Client: A phenylalanine sits in a target loop beside a helix bearing valine, leucine and cysteine. How does a nanobody cover such a patch?

The target is a PRD domain-containing protein from Atopobiaceae, possibly a single domain of it: MERDELDERIEVLRSCGFVDDAQARELEGMAEALVRECGVSRESEVLATLVTHVAAALRRVREGEPITPLAPETLQDVRESPVYEEALRIQRELLDIISTELPDAEKDFVLVHVGGLLLSQANE

The starting nanobody, numbered sequentially, is: QVQLVESGGGLVQAGGSLRLSCAASGRIFRPLLAGWFRQAPGKEREFVAVVFLQDGFIDYAHSVKGRFTISRDNAKNTVYLQMNSLKPEDTAVYYCAVYARSSDGGIEFYWGQGTQVTVSS

Folding the sequences together gives this model.
Amino acid sequence: MERDELDERIEVLRSCGFVDDAQARELEGMAEALVRECGVSRESEVLATLVTHVAAALRRVREGEPITPLAPETLQDVRESPVYEEALRIQRELLDIISTELPDAEKDFVLVHVGGLLLSQANE
Amino acid sequence: QVQLVESGGGLVQAGGSLRLSCAASGRIFRPLLAGWFRQAPGKEREFVAVVFLQDGFIDYAHSVKGRFTISRDNAKNTVYLQMNSLKPEDTAVYYCAVYARSSDGGIEFYWGQGTQVTVSS
């Protein structure tokens, strides 16, 4: 009957030109994996944010735009997080779904978002 | 019928600035994205700057990042594009757009008529 908010976000990302049809399907698959692996609701703001930031990363790669790497302190905080090993496993799964090879700086941002998602679920 | 109206375009020297405005004539049901797109002669329309209205996320085309700034005045239902350090390559018709949820589950697109920006050397 009606499209949920996550489906709407992915369609907006496709329509404004961040991603093409194939990449939109990859984002859908990525979101499904996160729902399955993390138990996150499809209505989660954190999930929508992660999807949006991956789409922006795909746009940046297509346009040849570099991203400023995360500060070393931020990466160290992620490594010290209680969810770090699980976040790495999930990050690798998500990167396998996305056919575009992301630069290391973009992979690090994905890791941070996955970690944030996991922490949002662990405290509930 | 809701209409988007752009203003602020014109002719400007390279290195100059312009500020575009986009006002809606009425309410748009459940807006999802607002932004600016442009089309130069012989080229496809491209996004310039967008804001995702649910969470406030903003992004820019690589070619304008650092020079253009999108902003909103929610009280006036108006979206702005501040364009600094303009280059001849920025010459295009600039369109304001709002993407909104359609009552049938799709996306409704609202477009302005466009405003010409011409940057001379």

Consultant: The structures and binding effects here are computed, presumably reasonable guesses rather than measurements. The nanobody's CDR loops and framework cover the target's Phe18, Val12, Leu13 and Cys16. Around that nonpolar patch, it forms salt bridges with the target's Glu8, Arg9, Arg59 and Glu65.

Client: What does the binder edit Arg101Thr do?

Consultant: Arg101, in CDR3, pairs with the target's Glu8 and hydrogen-bonds to its Arg3 backbone. The edit is predicted to be very damaging. Threonine hydrogen-bonds to Glu8, but probably cannot replace arginine's charge and reach here.

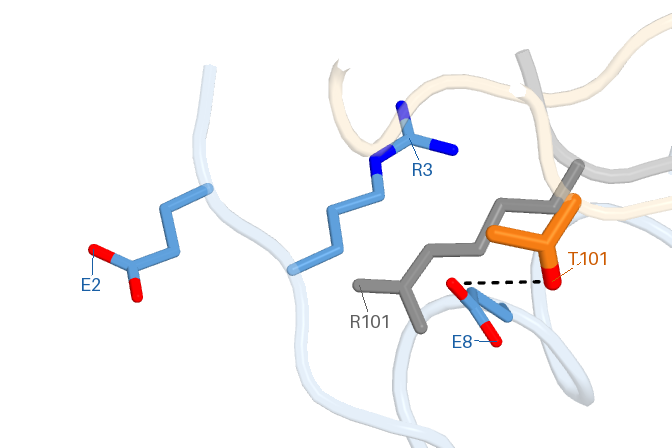
Arg101Thr near Glu2, Arg3 and Glu8, with the old side chain gray, the new one orange and target residues blue. Throughout, dashed lines are the polar contacts of just the one model drawn; only those that persist from model to model count as bonds in the text.

Client: And Phe57Tyr with Ile107Val?

Consultant: Phe57, in CDR2, rests on the target's Thr52 and His53; Ile107, in CDR3, meets its Glu11 and Val12. The pair is predicted to impair binding. Tyrosine keeps the ring's contacts and valine loses Val12, but either could be responsible.

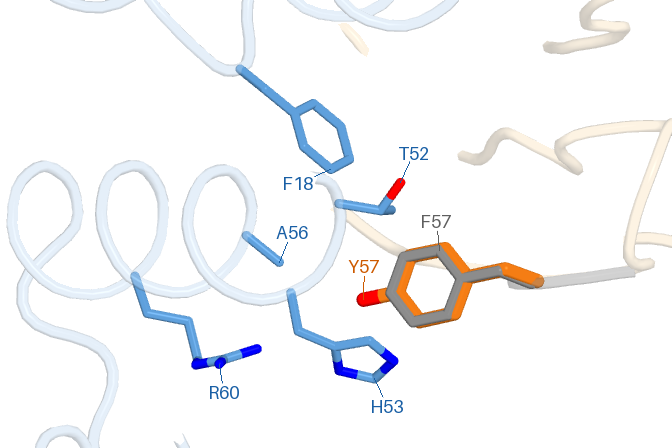
Phe57Tyr near the target's Thr52 and His53.

Client: What about Asp55Tyr with Gly105Ala?

Consultant: Asp55, in CDR2, forms a salt bridge with the target's Arg9, while Gly105, in CDR3, grazes its Arg3. This candidate is a large predicted loss, with no reliable binding position. Removing the charge may explain that, though alanine could also strain the loop.

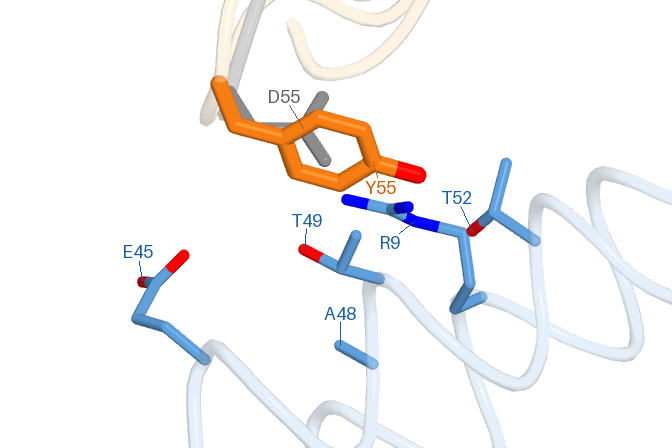
Asp55Tyr laid onto the earlier design's pose, near the target's Arg9 and Glu45.

Client: How does Phe52Tyr fare?

Consultant: Phe52, in CDR2, nestles against the target's Arg9, Val12, Leu13 and Phe18. The edit is expected to hurt badly. No trustworthy pose emerges, presumably because this largely nonpolar pocket offers a hydroxyl neither room nor a partner.

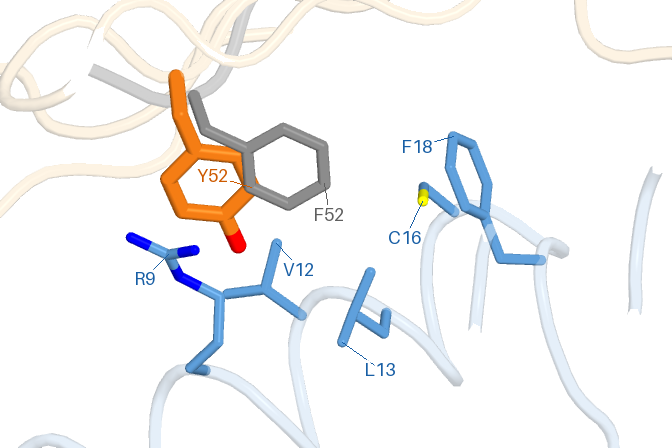
Phe52Tyr laid onto the earlier design's pose, among the target's Arg9, Val12, Leu13 and Phe18.

Client: And Asp55Ser alone?

Consultant: It replaces the partner of the target's Arg9, and is computed to be strongly unfavorable. Again the binder has no dependable placement. With both small serine and bulky tyrosine faring poorly, the negative charge probably matters.

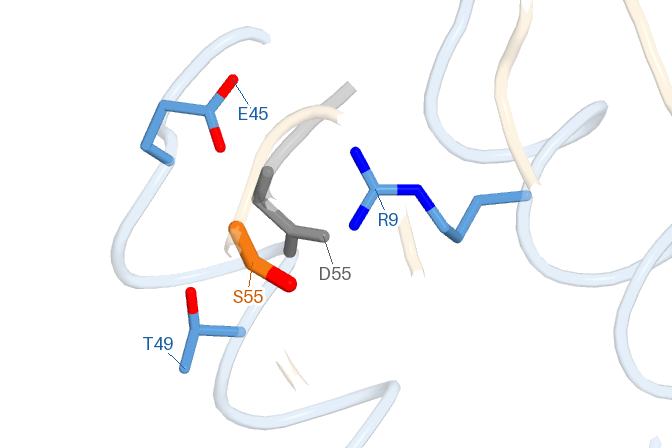
Asp55Ser near the target's Arg9, Glu45 and Thr49.

Client: What happens with Leu33Ala?

Consultant: Leu33, in CDR1, lies against the target's Val12 and Cys16. The edit is predicted to improve binding, and this candidate becomes the current lead. Alanine only brushes Val12, but the binder's Tyr99 now reaches that valine, and its Leu32 and Ile107 reach Glu8. Less bulk may let those neighbors settle against the helix, although some contacts elsewhere disappear.

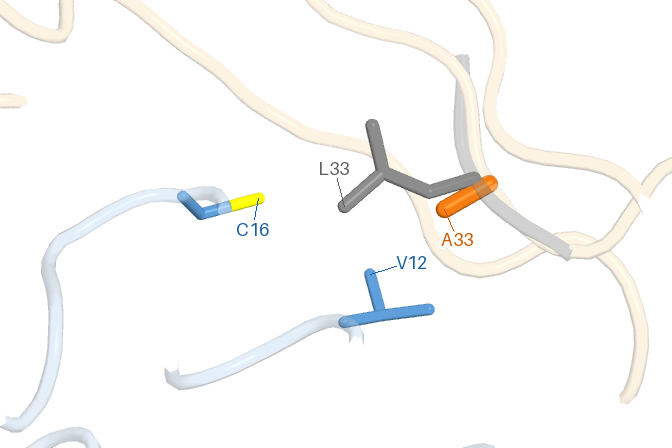
Leu33Ala beside the target's Val12 and Cys16.

Client: What does Arg101Val do on that background?

Consultant: Arg101 now pairs with the target's Glu2 and Glu8 and hydrogen-bonds to its Arg3 backbone. The edit is a predicted loss. Valine retains only nonpolar contact with Glu8, apparently too little compensation in this setting.

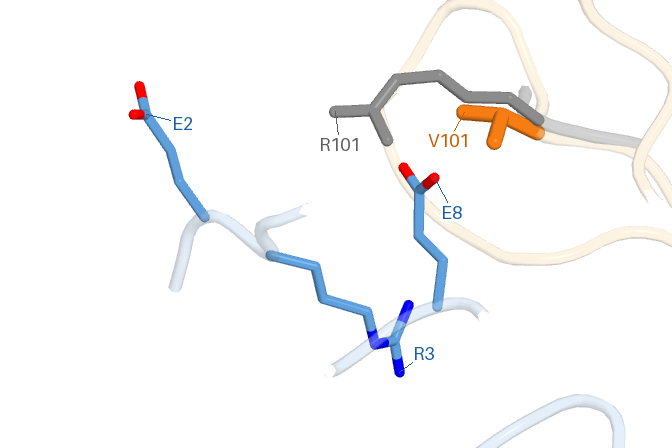
Arg101Val near the target's Glu2, Arg3 and Glu8.

Client: And Phe57Tyr by itself?

Consultant: In the current lead, Phe57 touches the target's Thr52. The edit is predicted to impair binding severely. Tyrosine touches the same residue, so the contacts don't explain the result.

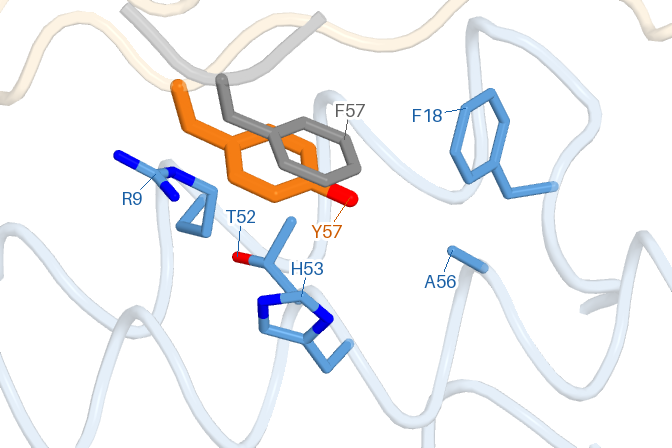
Phe57Tyr near the target's Thr52, His53 and Ala56.

Client: What about Arg30Trp with Asp59Tyr?

Consultant: Arg30, in CDR1, skims the target's Glu2. Asp59, in CDR2, lies against the target's Phe18 and pairs with its Arg59. Together, the edits are predicted to be highly damaging. Tryptophan finds no lasting contact. Tyrosine reaches Leu13, Phe18 and Thr52, but the salt bridge goes, as does the bond from the binder's Tyr60 backbone to Arg59. Those losses may outweigh the added packing, though neither edit is isolated.

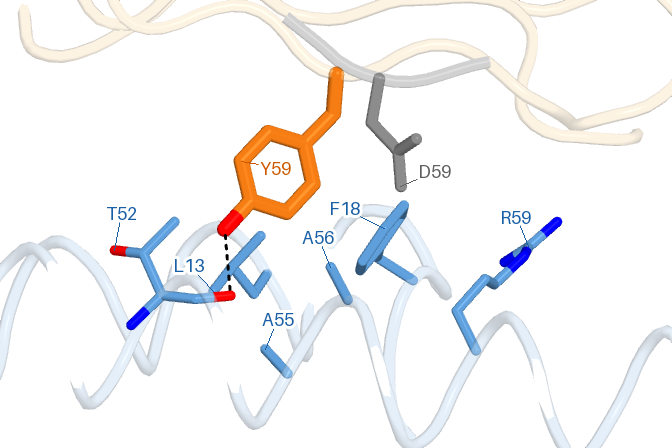
Asp59Tyr among the target's Leu13, Phe18, Thr52 and Arg59.

Client: How does Phe57Leu compare?

Consultant: It removes the ring resting on the target's Thr52, for a large predicted loss. Leucine touches Thr49 and Thr52, but the framework loses polar links to the target's Glu63 and Glu65. Since tyrosine also fares poorly, phenylalanine's particular shape may help seat the binder.

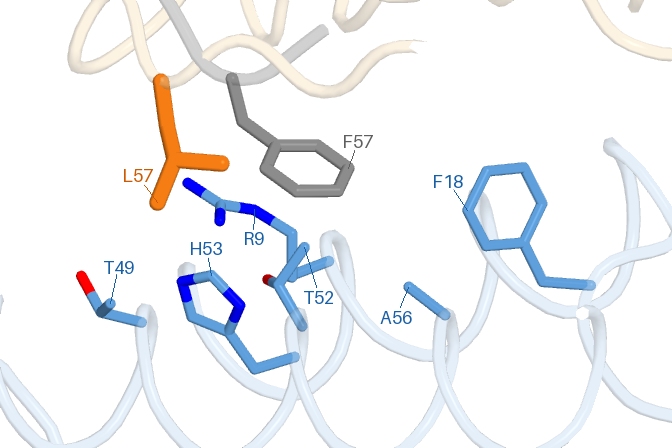
Phe57Leu near the target's Thr49 and Thr52.

Client: And Ala33Gly?

Consultant: Ala33 makes only glancing contact with the target's Val12. The edit is expected to hurt greatly, leaving no credible pose. Glycine may loosen the loop or leave a cavity, so this position seems to need a small side chain.

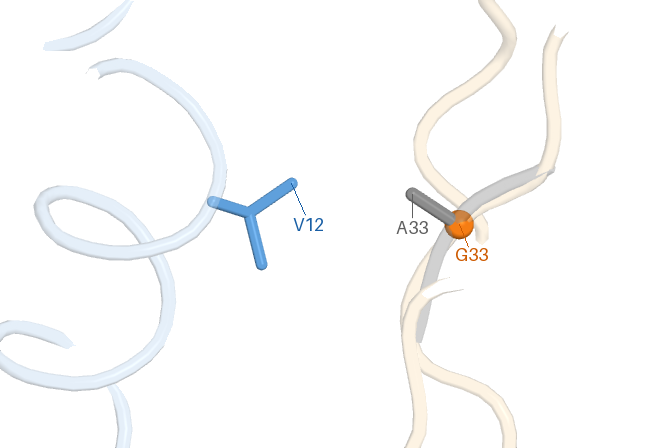
Ala33Gly laid onto the earlier design's pose, beside the target's Val12.

Client: What does Tyr99Arg do?

Consultant: Tyr99, in CDR3, covers the target's Val12, Ser15 and Cys16. The edit is computed to be unfavorable. Arginine keeps Val12 and hydrogen-bonds to Ser15 but loses Cys16, suggesting that a flat ring suits this surface better than a flexible, charged chain.

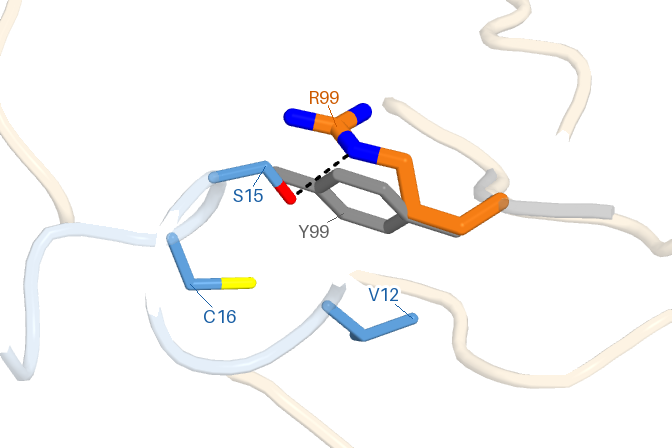
Tyr99Arg beside the target's Val12, Ser15 and Cys16.

Client: And Val50Phe with Phe57Tyr?

Consultant: Val50, in CDR2, contacts the target's Cys16 and Phe18, while Phe57 meets its Thr52. The combination is predicted to impair binding. Phe50 trades Phe18 for Val12, and Tyr57 gains Thr49 and a hydrogen bond to His53. Framework backbone bonds to the target's Arg59 and Glu63 vanish, suggesting a shifted binder. The loss is milder than with Phe57Tyr alone, so Phe50 is not clearly to blame.

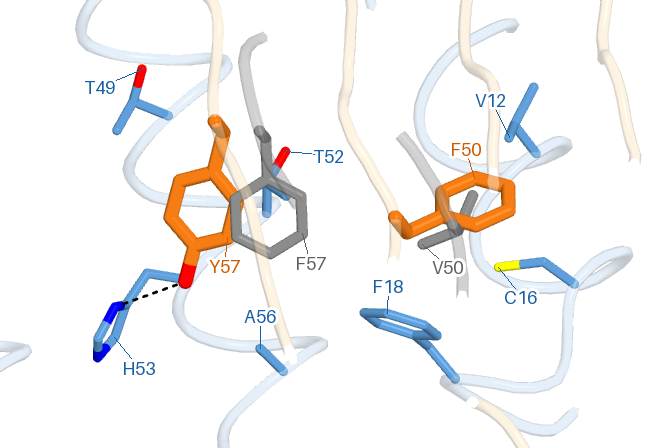
Val50Phe and Phe57Tyr near the target's Val12, Cys16, Phe18, Thr52 and His53.

Client: What about Tyr99Phe?

Consultant: Tyr99 spans the target's Val12, Ser15 and Cys16. The edit is predicted to be advantageous and joins Leu33Ala in the current lead. Phenylalanine preserves those contacts, and the binder's Phe109 regains Ser15. Tyrosine made no hydrogen bond to the target in the preceding lead, so dropping its hydroxyl may spare the cost of burying a polar group.

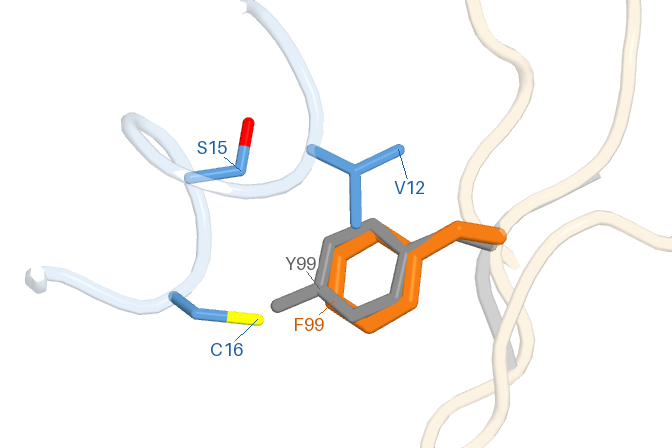
Tyr99Phe against the target's Val12, Ser15 and Cys16.

Client: And Phe29Arg?

Consultant: Phe29, in CDR1, has no persistent contact with the target. The edit is predicted to be tolerated, with essentially no change, and is not carried forward. Arginine also stays clear of the target, which probably explains the indifference.

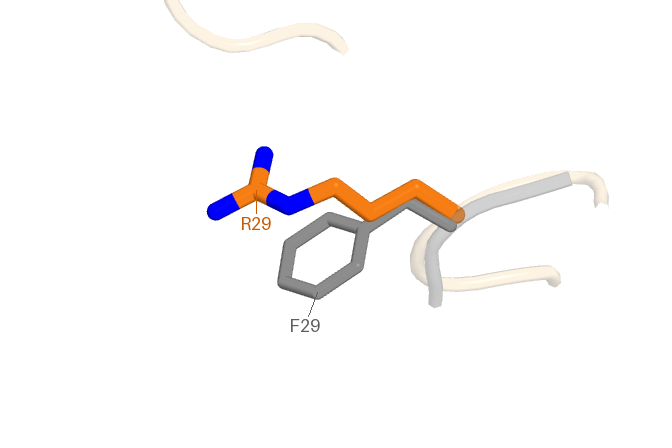
Phe29Arg, with no target residue close enough to be drawn.

Client: How does Phe99Val fare?

Consultant: Phe99 covers the target's Val12, Ser15 and Cys16. Replacing it is computed to be very unfavorable. Valine reaches only Val12, so being nonpolar seems insufficient without the breadth of a ring.

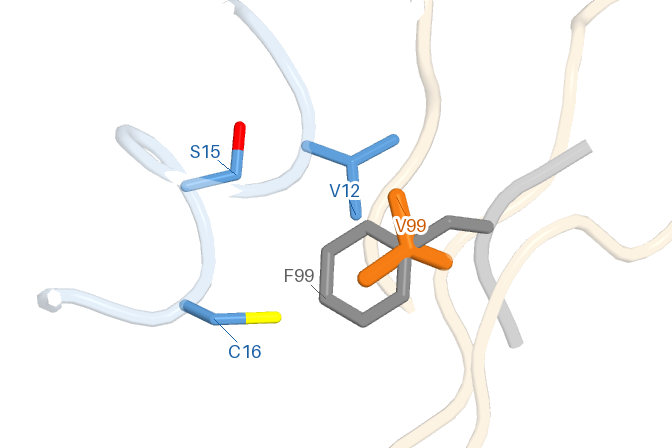
Phe99Val beside the target's Val12, Ser15 and Cys16.

Client: What about Leu32Thr with Asp59Gly?

Consultant: Leu32, in CDR1, leans on the target's Glu8 and Val12; Asp59 meets its Phe18 and Arg59. The pair is expected to hurt substantially. Threonine scarcely reaches Val12, glycine scarcely reaches Phe18, and the salt bridge to Arg59 disappears. Either thinned contact area could account for the loss.

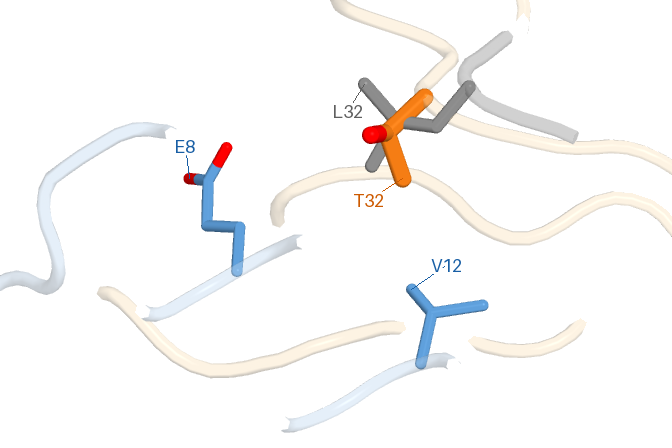
Leu32Thr near the target's Glu8 and Val12.

Client: And Arg101Val with Ile107Leu?

Consultant: Arg101 pairs with the target's Glu8, while Ile107 contacts its Glu8, Glu11 and Val12. This candidate is a predicted gain and becomes the current lead. Val101 stays against Glu8, Leu107 meets Arg3 and Glu11, and the binder's Arg30 takes over the salt bridge to Glu8. That handover may make Arg101 dispensable. Arg101Val alone was a predicted loss before Phe99 arrived, and Ile107Leu is never isolated, so neither gets sole credit.

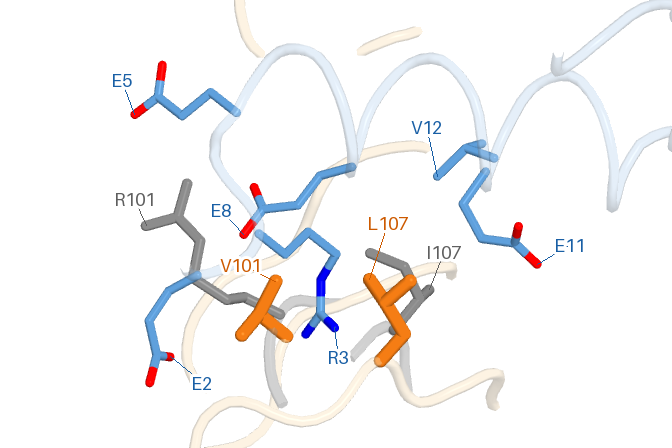
Arg101Val and Ile107Leu near the target's Arg3, Glu8, Glu11 and Val12.

Client: Which design comes out best overall?

Consultant: That last candidate, carrying Leu33Ala, Tyr99Phe, Arg101Val and Ile107Leu. It is a large predicted gain over the start, with a confidently modelled interface.

Its sequence is: QVQLVESGGGLVQAGGSLRLSCAASGRIFRPLAAGWFRQAPGKEREFVAVVFLQDGFIDYAHSVKGRFTISRDNAKNTVYLQMNSLKPEDTAVYYCAVFAVSSDGGLEFYWGQGTQVTVSS

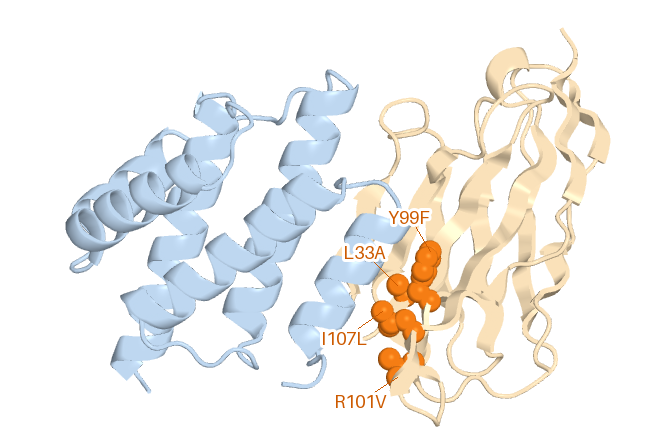
The final complex, with the target pale blue, the binder pale orange and side chains that differ from the start as orange spheres.

Client: What does this target want from a binder?

Consultant: The predictions favor nonpolar cover over the target's Val12, Leu13, Cys16 and Phe18, bordered by complementary charges. On the binder, they prefer phenylalanine at 52, 57 and 99, and alanine at 33. Leu32 and Val50 add packing, though the evidence for them comes from paired edits.

At the rim, they favor Asp55 facing the target's Arg9 and, less certainly, Asp59 facing its Arg59. The target's Glu8 seems to want a positive partner, either Arg101 or, alongside Val101 and Leu107, Arg30. The framework contributes too, through Phe37 and Phe47 on the nonpolar patch and Tyr60, His62 and Lys65 along the target's Arg59, Glu63 and Glu65.

The predictions disfavor hydroxyls on the rings at 52, 57 and 99, nonaromatic replacements at 57 and 99, glycine at 33, and removing a salt bridge with nothing to take its place.